Researcher: The target is 2-dehydro-3-deoxy-D-gluconate 5-dehydrogenase: MTSIFGHDLVMPYSASKGGVVQLTKSLATAWAKDNIRVNSILPGWIETDLTEPLRTEESFRERYELISARIPHGRWGTPDDMAGTAVFLAASASDYVTGVSIPVDGGYVAF

The starting design is a 63-residue minibinder: SYEVTIINIKKLIKDENGREKYRLYLPIYKEDEEGYYEYEYELDEDDKVLERVRNIVLRVLNQ

Computed backbone of the complex, before any changes:
């Protein structure tokens, strides 16, 4: 059992992107009166160790090219591309922002 | 897809001088693991706190 700001919270052990969207909304609305904001970041296709085989192995070449062609920004993201939004959501500049899930994906889901 | 998501949970509190502070929790969901980060900071006086948030995100996502 995890206590977050004096609340006994059972965070799910794992969650899909759809599950995170709903969790974000539920927690944000439930905790707004306690001055708690809850938002989430939904990264797109990011260059990480997890995606490295997809980006480099010949057996995945066609899939890699199809994914890459669908990113309007014209490149895969990096972990550094996610950090700015995380900082914004942690800062006072986002004080009136709550309950949203923000895709940081170079336009992928809008395309 | 290889899903990673970051939940940013922050609480606005006031200190004894009326200054606003944030306490921060950063649950991060990956396919094989999850991690939680809690951080308390004052935005106006400690830009090192925001640098720490950036570094946590970079560290977890570079795995």

How does it sit?

Modeller: Its first strand pairs with the target's strand through backbone hydrogen bonds to N35, R37, N39 and I41. Its helix lies against the target's helical stretch from P79 to A90. All structures and binding effects here are computed estimates, untested by experiment.

Researcher: Design 1 makes binder mutations E3Q, N8S, K10E and Y41F. E3 touches target K17, N8 and K10 join the strand pairing, and Y41 has no lasting contact. Would it improve predicted binding?

Modeller: No, a large setback, with no reliable pose. Disturbing the paired strand may be responsible. The start remains our reference, the best design so far.

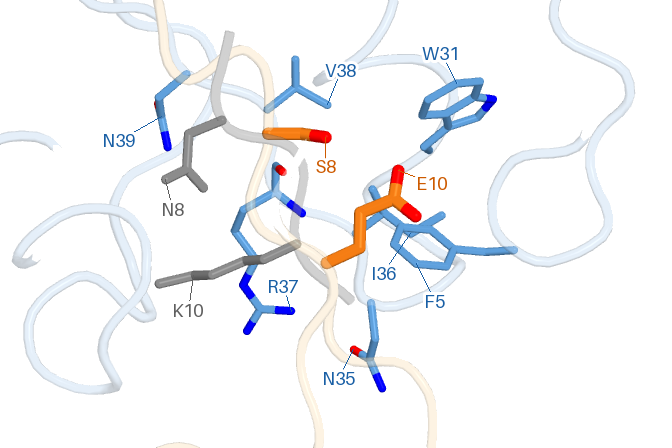
K10E and N8S overlaid on the earlier pose near target R37 and N39, with old side chains gray, new ones orange and target residues blue. Dashes in these pictures mark polar contacts in a single prediction; some don't hold up in repeat predictions, and the text doesn't count them.

Researcher: Design 2 has N8L and L12K. N8 hydrogen-bonds to target N39 and A86, and L12 pairs with N35. Is predicted binding stronger or weaker?

Modeller: Stronger, and both carry forward. L8 keeps the N39 pairing and nestles against target A86, L89 and A90, a nonpolar patch that plausibly suits leucine. K12 forms a salt bridge with target D95.

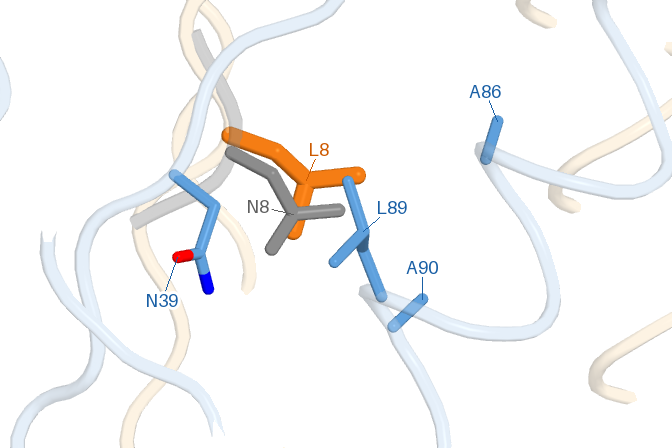
N8L beside target N39, A86, L89 and A90.

Researcher: Design 3 is E40R, where the glutamate grazes target F5. Is it likely to gain or lose affinity?

Modeller: Likely to gain, so it becomes the reference. R40 hydrogen-bonds to target T2, probably helped by arginine's longer reach.

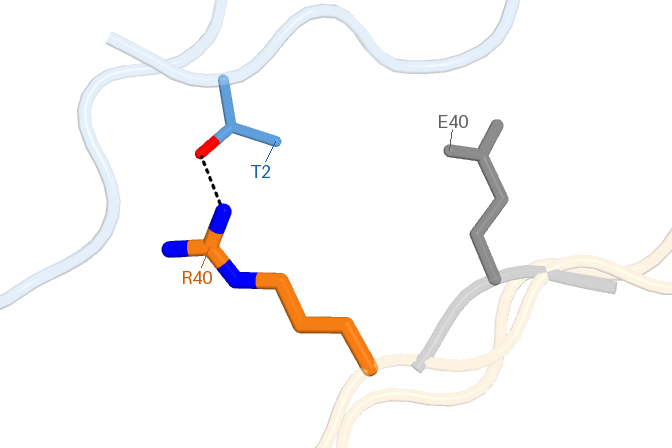
E40R near target T2, with the old binder overlaid on the new pose.

Researcher: Design 4 combines K11R, R23I, P27Y and V53I. K11 touches target F5 and I36, R23 touches F5, V53 meets A86, V87 and A90, and P27 now has no stable contact. Does predicted affinity rise or fall?

Modeller: It rises, and all four enter the reference. R11 retains target I36 and I53 retains A86, while I23 and Y27 make no lasting contact. These contacts don't explain the gain.

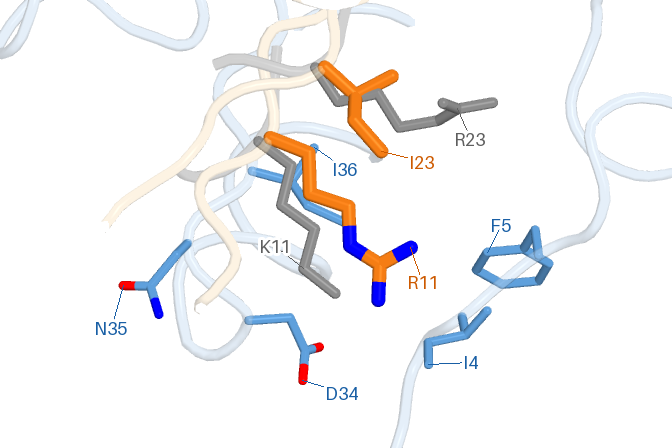
K11R and R23I near target F5 and I36.

Researcher: Design 5 reverts two with R11K and Y27P. R11 rests on target I36, and Y27 is free of the target. What's that likely to do to binding?

Modeller: Likely diminish it greatly. K11 regains target F5 and P27 meets M11, but the pose shifts and the first strand loses packing on I41 and P43. Proline may distort the second strand, though either reversion could be responsible.

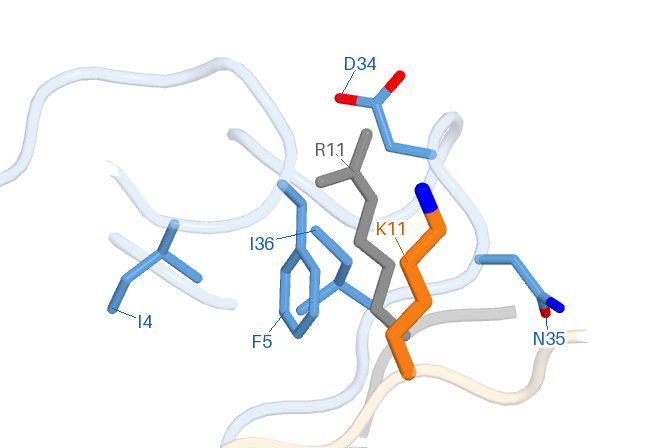
R11K near target F5 and I36.

Researcher: Design 6 has V4S, E38S, I53T and R54Y. V4 touches target P43, I53 touches A86, R54 salt-bridges D80, and E38 has no regular partner. Would it beat the reference in the predictions?

Modeller: No, it falls far behind. S4 only brushes target P43, and the other three make no stable contact. Losing nonpolar packing and the salt bridge together probably hurts.

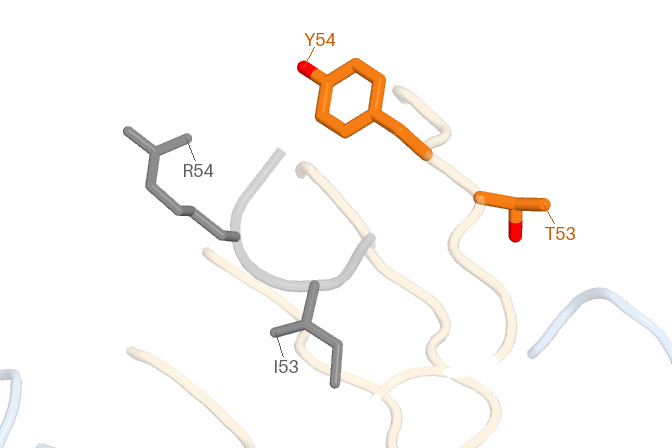
R54Y and I53T, with the old binder overlaid on the new pose and no target residue close enough to draw.

Researcher: Design 7 is L58R. The leucine lies against target P79, D80 and A83. Stronger or weaker, as modelled?

Modeller: Neither; about equal, so the reference stands. R58 salt-bridges target D80, perhaps offsetting the packing it gives up.

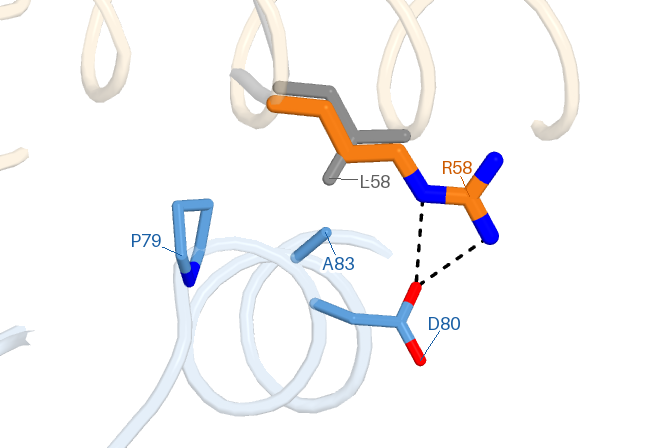
L58R beside target P79, D80 and A83.

Researcher: Design 8 pairs L8Y with L24W. L8 sits on target A86, L89 and A90, and L24 on A90. Is affinity likely to rise or fall?

Modeller: Likely to fall sharply. W24 hydrogen-bonds to the backbone of target A90, but Y8 loses A86, and the binder's helix loses contacts with M82, A83 and A86. The larger rings may wedge the helix away.

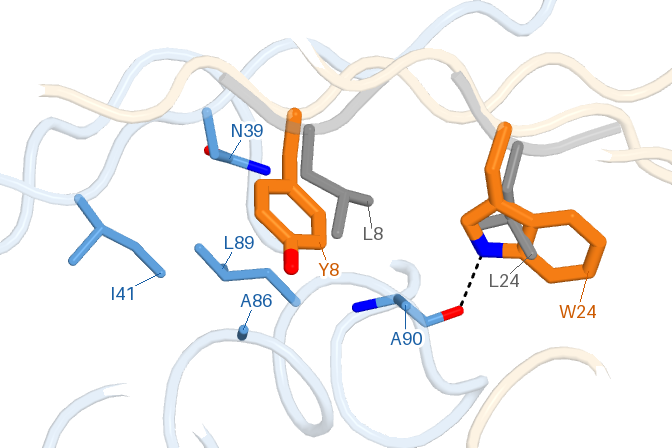
L8Y and L24W near target A86, L89 and A90.

Researcher: Design 9 is K12L. In the reference, K12 pairs with and touches target N35. Does predicted affinity go up or down?

Modeller: Neither; it holds. L12 makes the same contacts. This suggests that N8L drove design 2's gain, although the surrounding sequence has since changed.

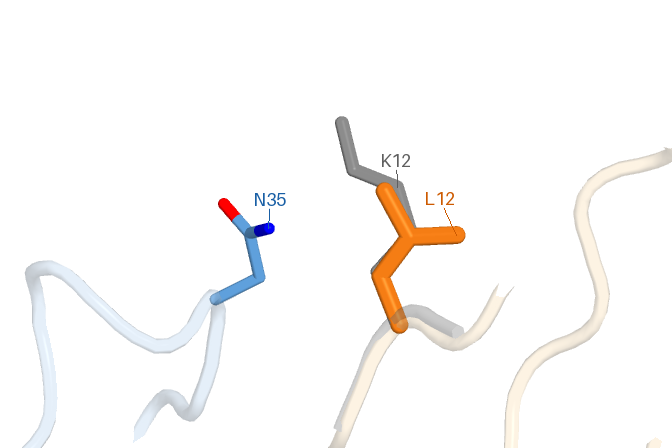
K12L beside target N35.

Researcher: Design 10 has Y27R, R52K, I53V and L58I. Y27 and R52 lack stable contacts, I53 meets target A86, and L58 meets P79, D80 and A83. What's the likely effect on binding?

Modeller: Likely none. V53 touches target A86 and V87, I58 keeps leucine's partners, and R27 and K52 stay unengaged. Similar nonpolar side chains seem interchangeable here, and position 27 evidently doesn't require tyrosine.

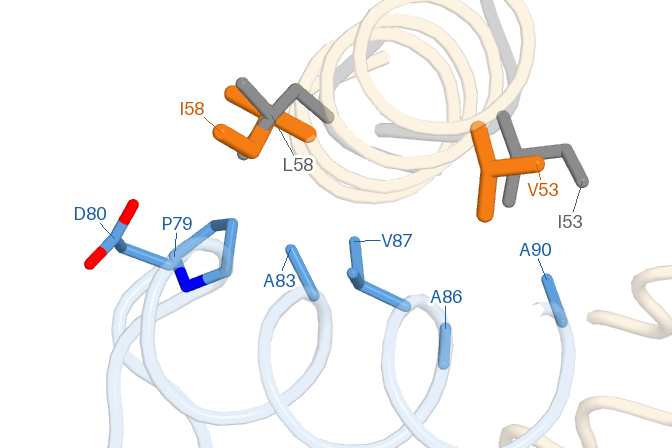
L58I and I53V against target P79, D80, A83, A86 and V87.

Researcher: Design 11 has E3W and L24Y. E3 skims target K17, and L24 touches A90. Would switching improve predicted binding?

Modeller: No, it's a lateral change. W3 only grazes target A15 and K17, while Y24 stays on A90. Position 24 can therefore take a ring, which points tentatively to L8Y in design 8.

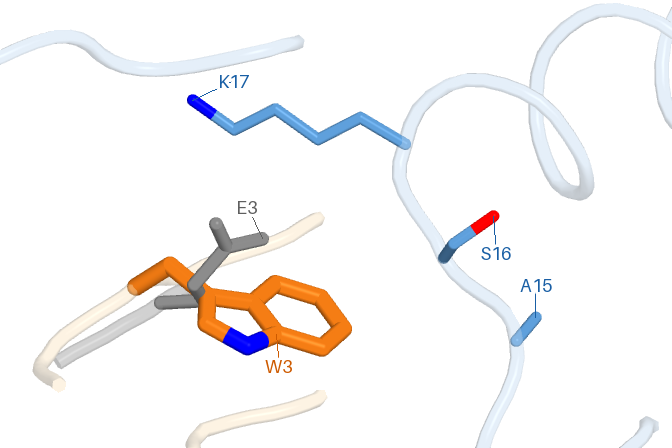
E3W near target A15, S16 and K17.

Researcher: Design 12 has E3K, K10E, Y27H and I53A. E3 skims target K17, K10 bonds to the backbones of R37 and A90, I53 touches A86, and Y27 is unengaged. Is predicted binding stronger or weaker?

Modeller: Much weaker. The pose shifts: E10 leaves the strand pairing for target Y13 and V20, K3 salt-bridges D95, A53 just brushes L23, and H27 stays free. Glutamate might seem a good partner for target R37, yet both designs containing K10E fare badly, albeit alongside other mutations.

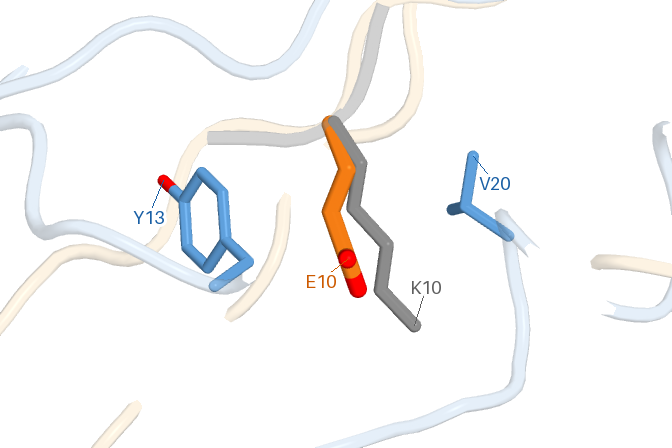
K10E near target Y13 and V20, with the old binder overlaid on the new pose.

Researcher: Design 13 has Y2F, Y36M, L58I and L61V. Y2 touches target L50, Y36 grazes Y13, L58 covers P79, D80 and A83, and L61 covers P79 and M82. Is a gain or loss of affinity likely?

Modeller: Likely neither. F2 and I58 keep their partners, M36 settles on target Y13, and V61 retains P79 but loses M82. Preserving nonpolar character seems sufficient.

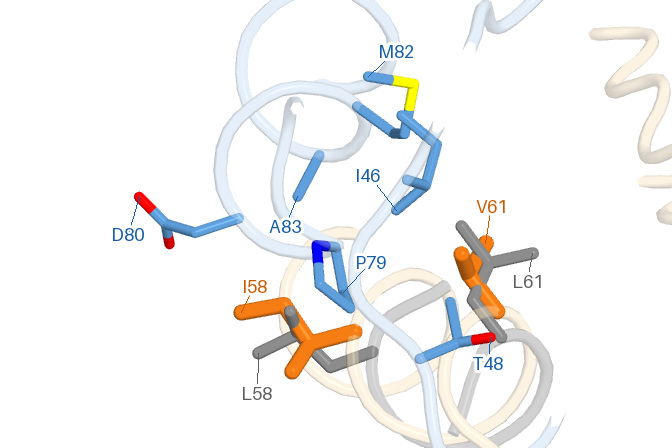
L58I and L61V near target P79, D80, M82 and A83.

Researcher: Design 14 has T5L, I9D, E38K and E42Q. T5 touches target V20, I9 touches V38, and neither glutamate has a regular partner. Does it gain or lose predicted affinity?

Modeller: It loses affinity. L5 spreads across target A15, S16, K17 and V20, but D9 only skims V38 and its neighbours. K38 makes glancing contacts, and Q42 none that last. Placing a charge against nonpolar V38 plausibly outweighs the added packing.

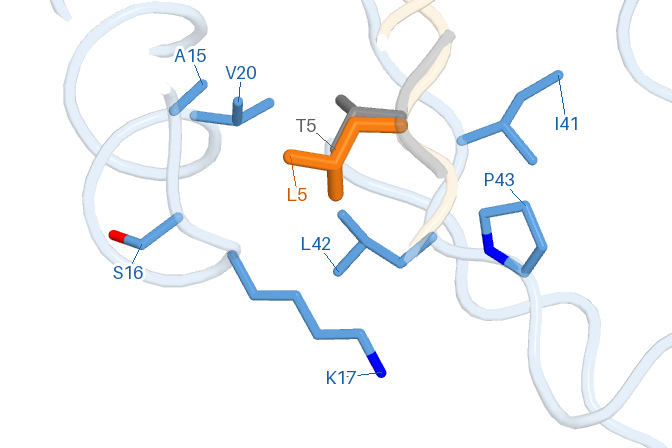
T5L beside target A15, S16, K17 and V20.

Researcher: Design 15 has I7V, L8F, K10R and L61E. I7 grazes the target's strand, L8 sits on A86, L89 and A90, K10 pairs with R37, and L61 covers P79 and M82. What's that likely to do to binding?

Modeller: Likely diminish it greatly. R10 keeps its pairing and salt-bridges target D95, and V7 reaches M11. However, F8 trades target A90 for I41, and E61 loses M82. The ring at 8 and the charge at 61 are both plausible causes.

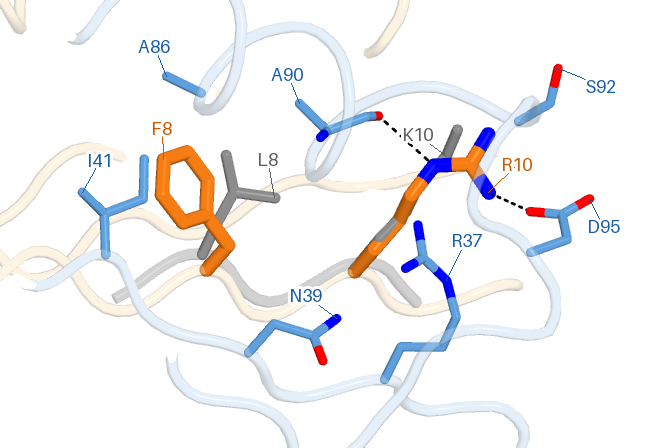
K10R and L8F near target R37, I41, A86 and D95.

Researcher: Design 16 has Y27L and I53E. Y27 is unengaged, and I53 rests on target A86. Would it improve on the reference's predicted binding?

Modeller: No, a large setback. L27 reaches target M11 and E53 moves to A90, while the first strand loses packing on I41 and P43. A carboxylate probably suits that nonpolar surface poorly.

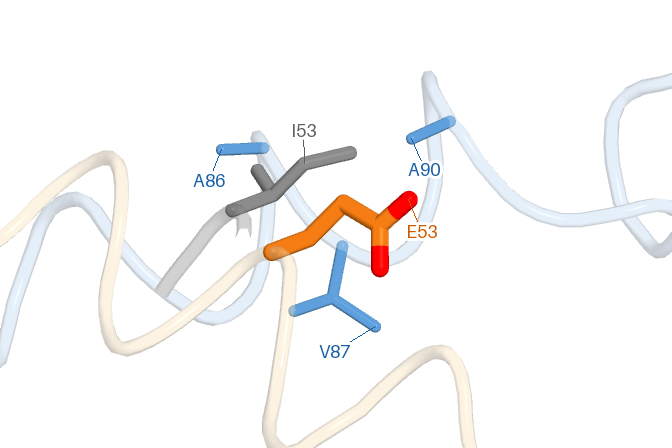
I53E near target A86, V87 and A90.

Researcher: Design 17 is D32S. The aspartate touches the target's L50. Stronger or weaker in the prediction?

Modeller: About equal. S32 gives up that contact, which apparently contributes little.

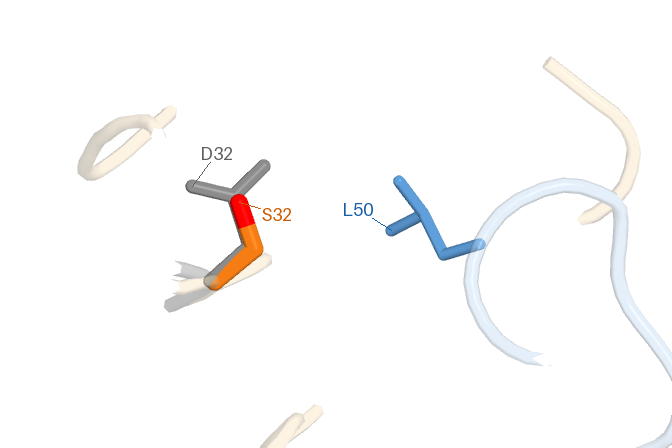
D32S near target L50.

Researcher: Design 18 pairs Y29K with D32G. Y29 brushes target M11, and D32 touches target L50. Is it likely to gain or lose affinity?

Modeller: Likely to lose a great deal. K29 hydrogen-bonds to the backbone of target Y13, and G32 has no stable contact. Serine loses the same contact harmlessly, so glycine's flexibility or the missing tyrosine may instead unsettle the binder's sheet.

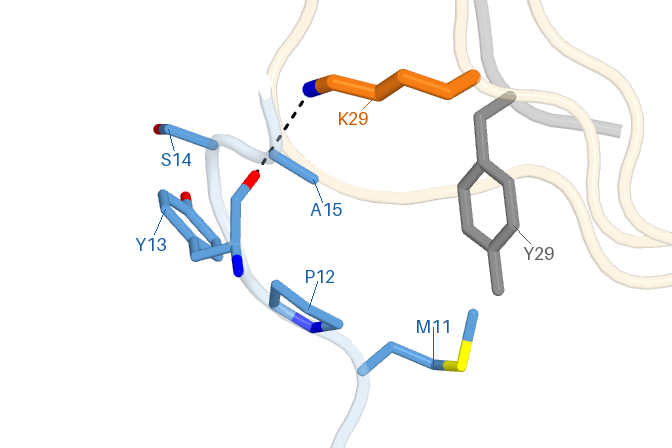
Y29K near target M11 and Y13.

Researcher: Design 19 has E34Y and R59E. Neither original residue has a lasting target contact. Does predicted affinity rise or fall?

Modeller: Neither; it is essentially unchanged. The replacements also stay clear of the target, which probably explains the tolerance.

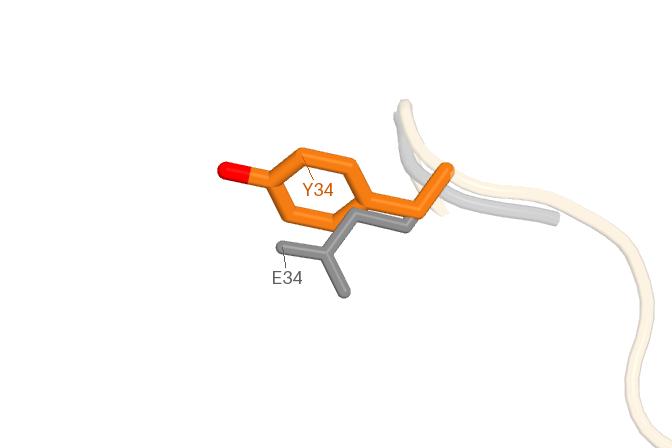
E34Y, with no target residue close enough to draw.

Researcher: Which design is best overall?

Modeller: Design 4, which carries N8L, K11R, L12K, R23I, P27Y, E40R and V53I. It is predicted to bind far better than the start, with a confidently modelled interface.

Its sequence is: SYEVTIILIKRKIKDENGREKYILYLYIYKEDEEGYYEYRYELDEDDKVLERIRNIVLRVLNQ

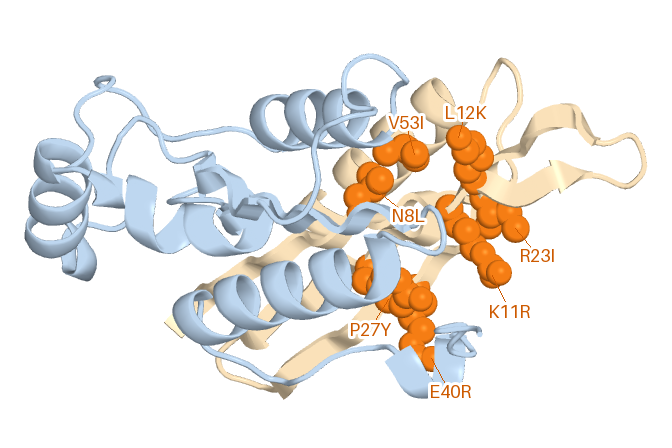
The final complex, with the target pale blue, the binder pale orange and side chains changed from the start as orange spheres.

Researcher: What does this target want from a binder?

Modeller: The predictions favor a strand whose positions 6, 8, 10 and 12 pair with target I41, N39, R37 and N35. They favor leucine at 8 against target A86, L89 and A90, a nonpolar residue at 9 against V38, and lysine at 10. Arginine at 11 and 40 is also worth keeping.

On the binder's helix, they favor nonpolar side chains at 50, 53, 57 and 61, with isoleucine or valine at 53, and R54 facing target D80. Position 58 accepts leucine, isoleucine or arginine.

They disfavor rings at 8, acidic residues at 9, 10, 53 or 61, proline at 27, and Y29K combined with D32G. Those warnings come from designs with several mutations, so the blame on any one remains an inference.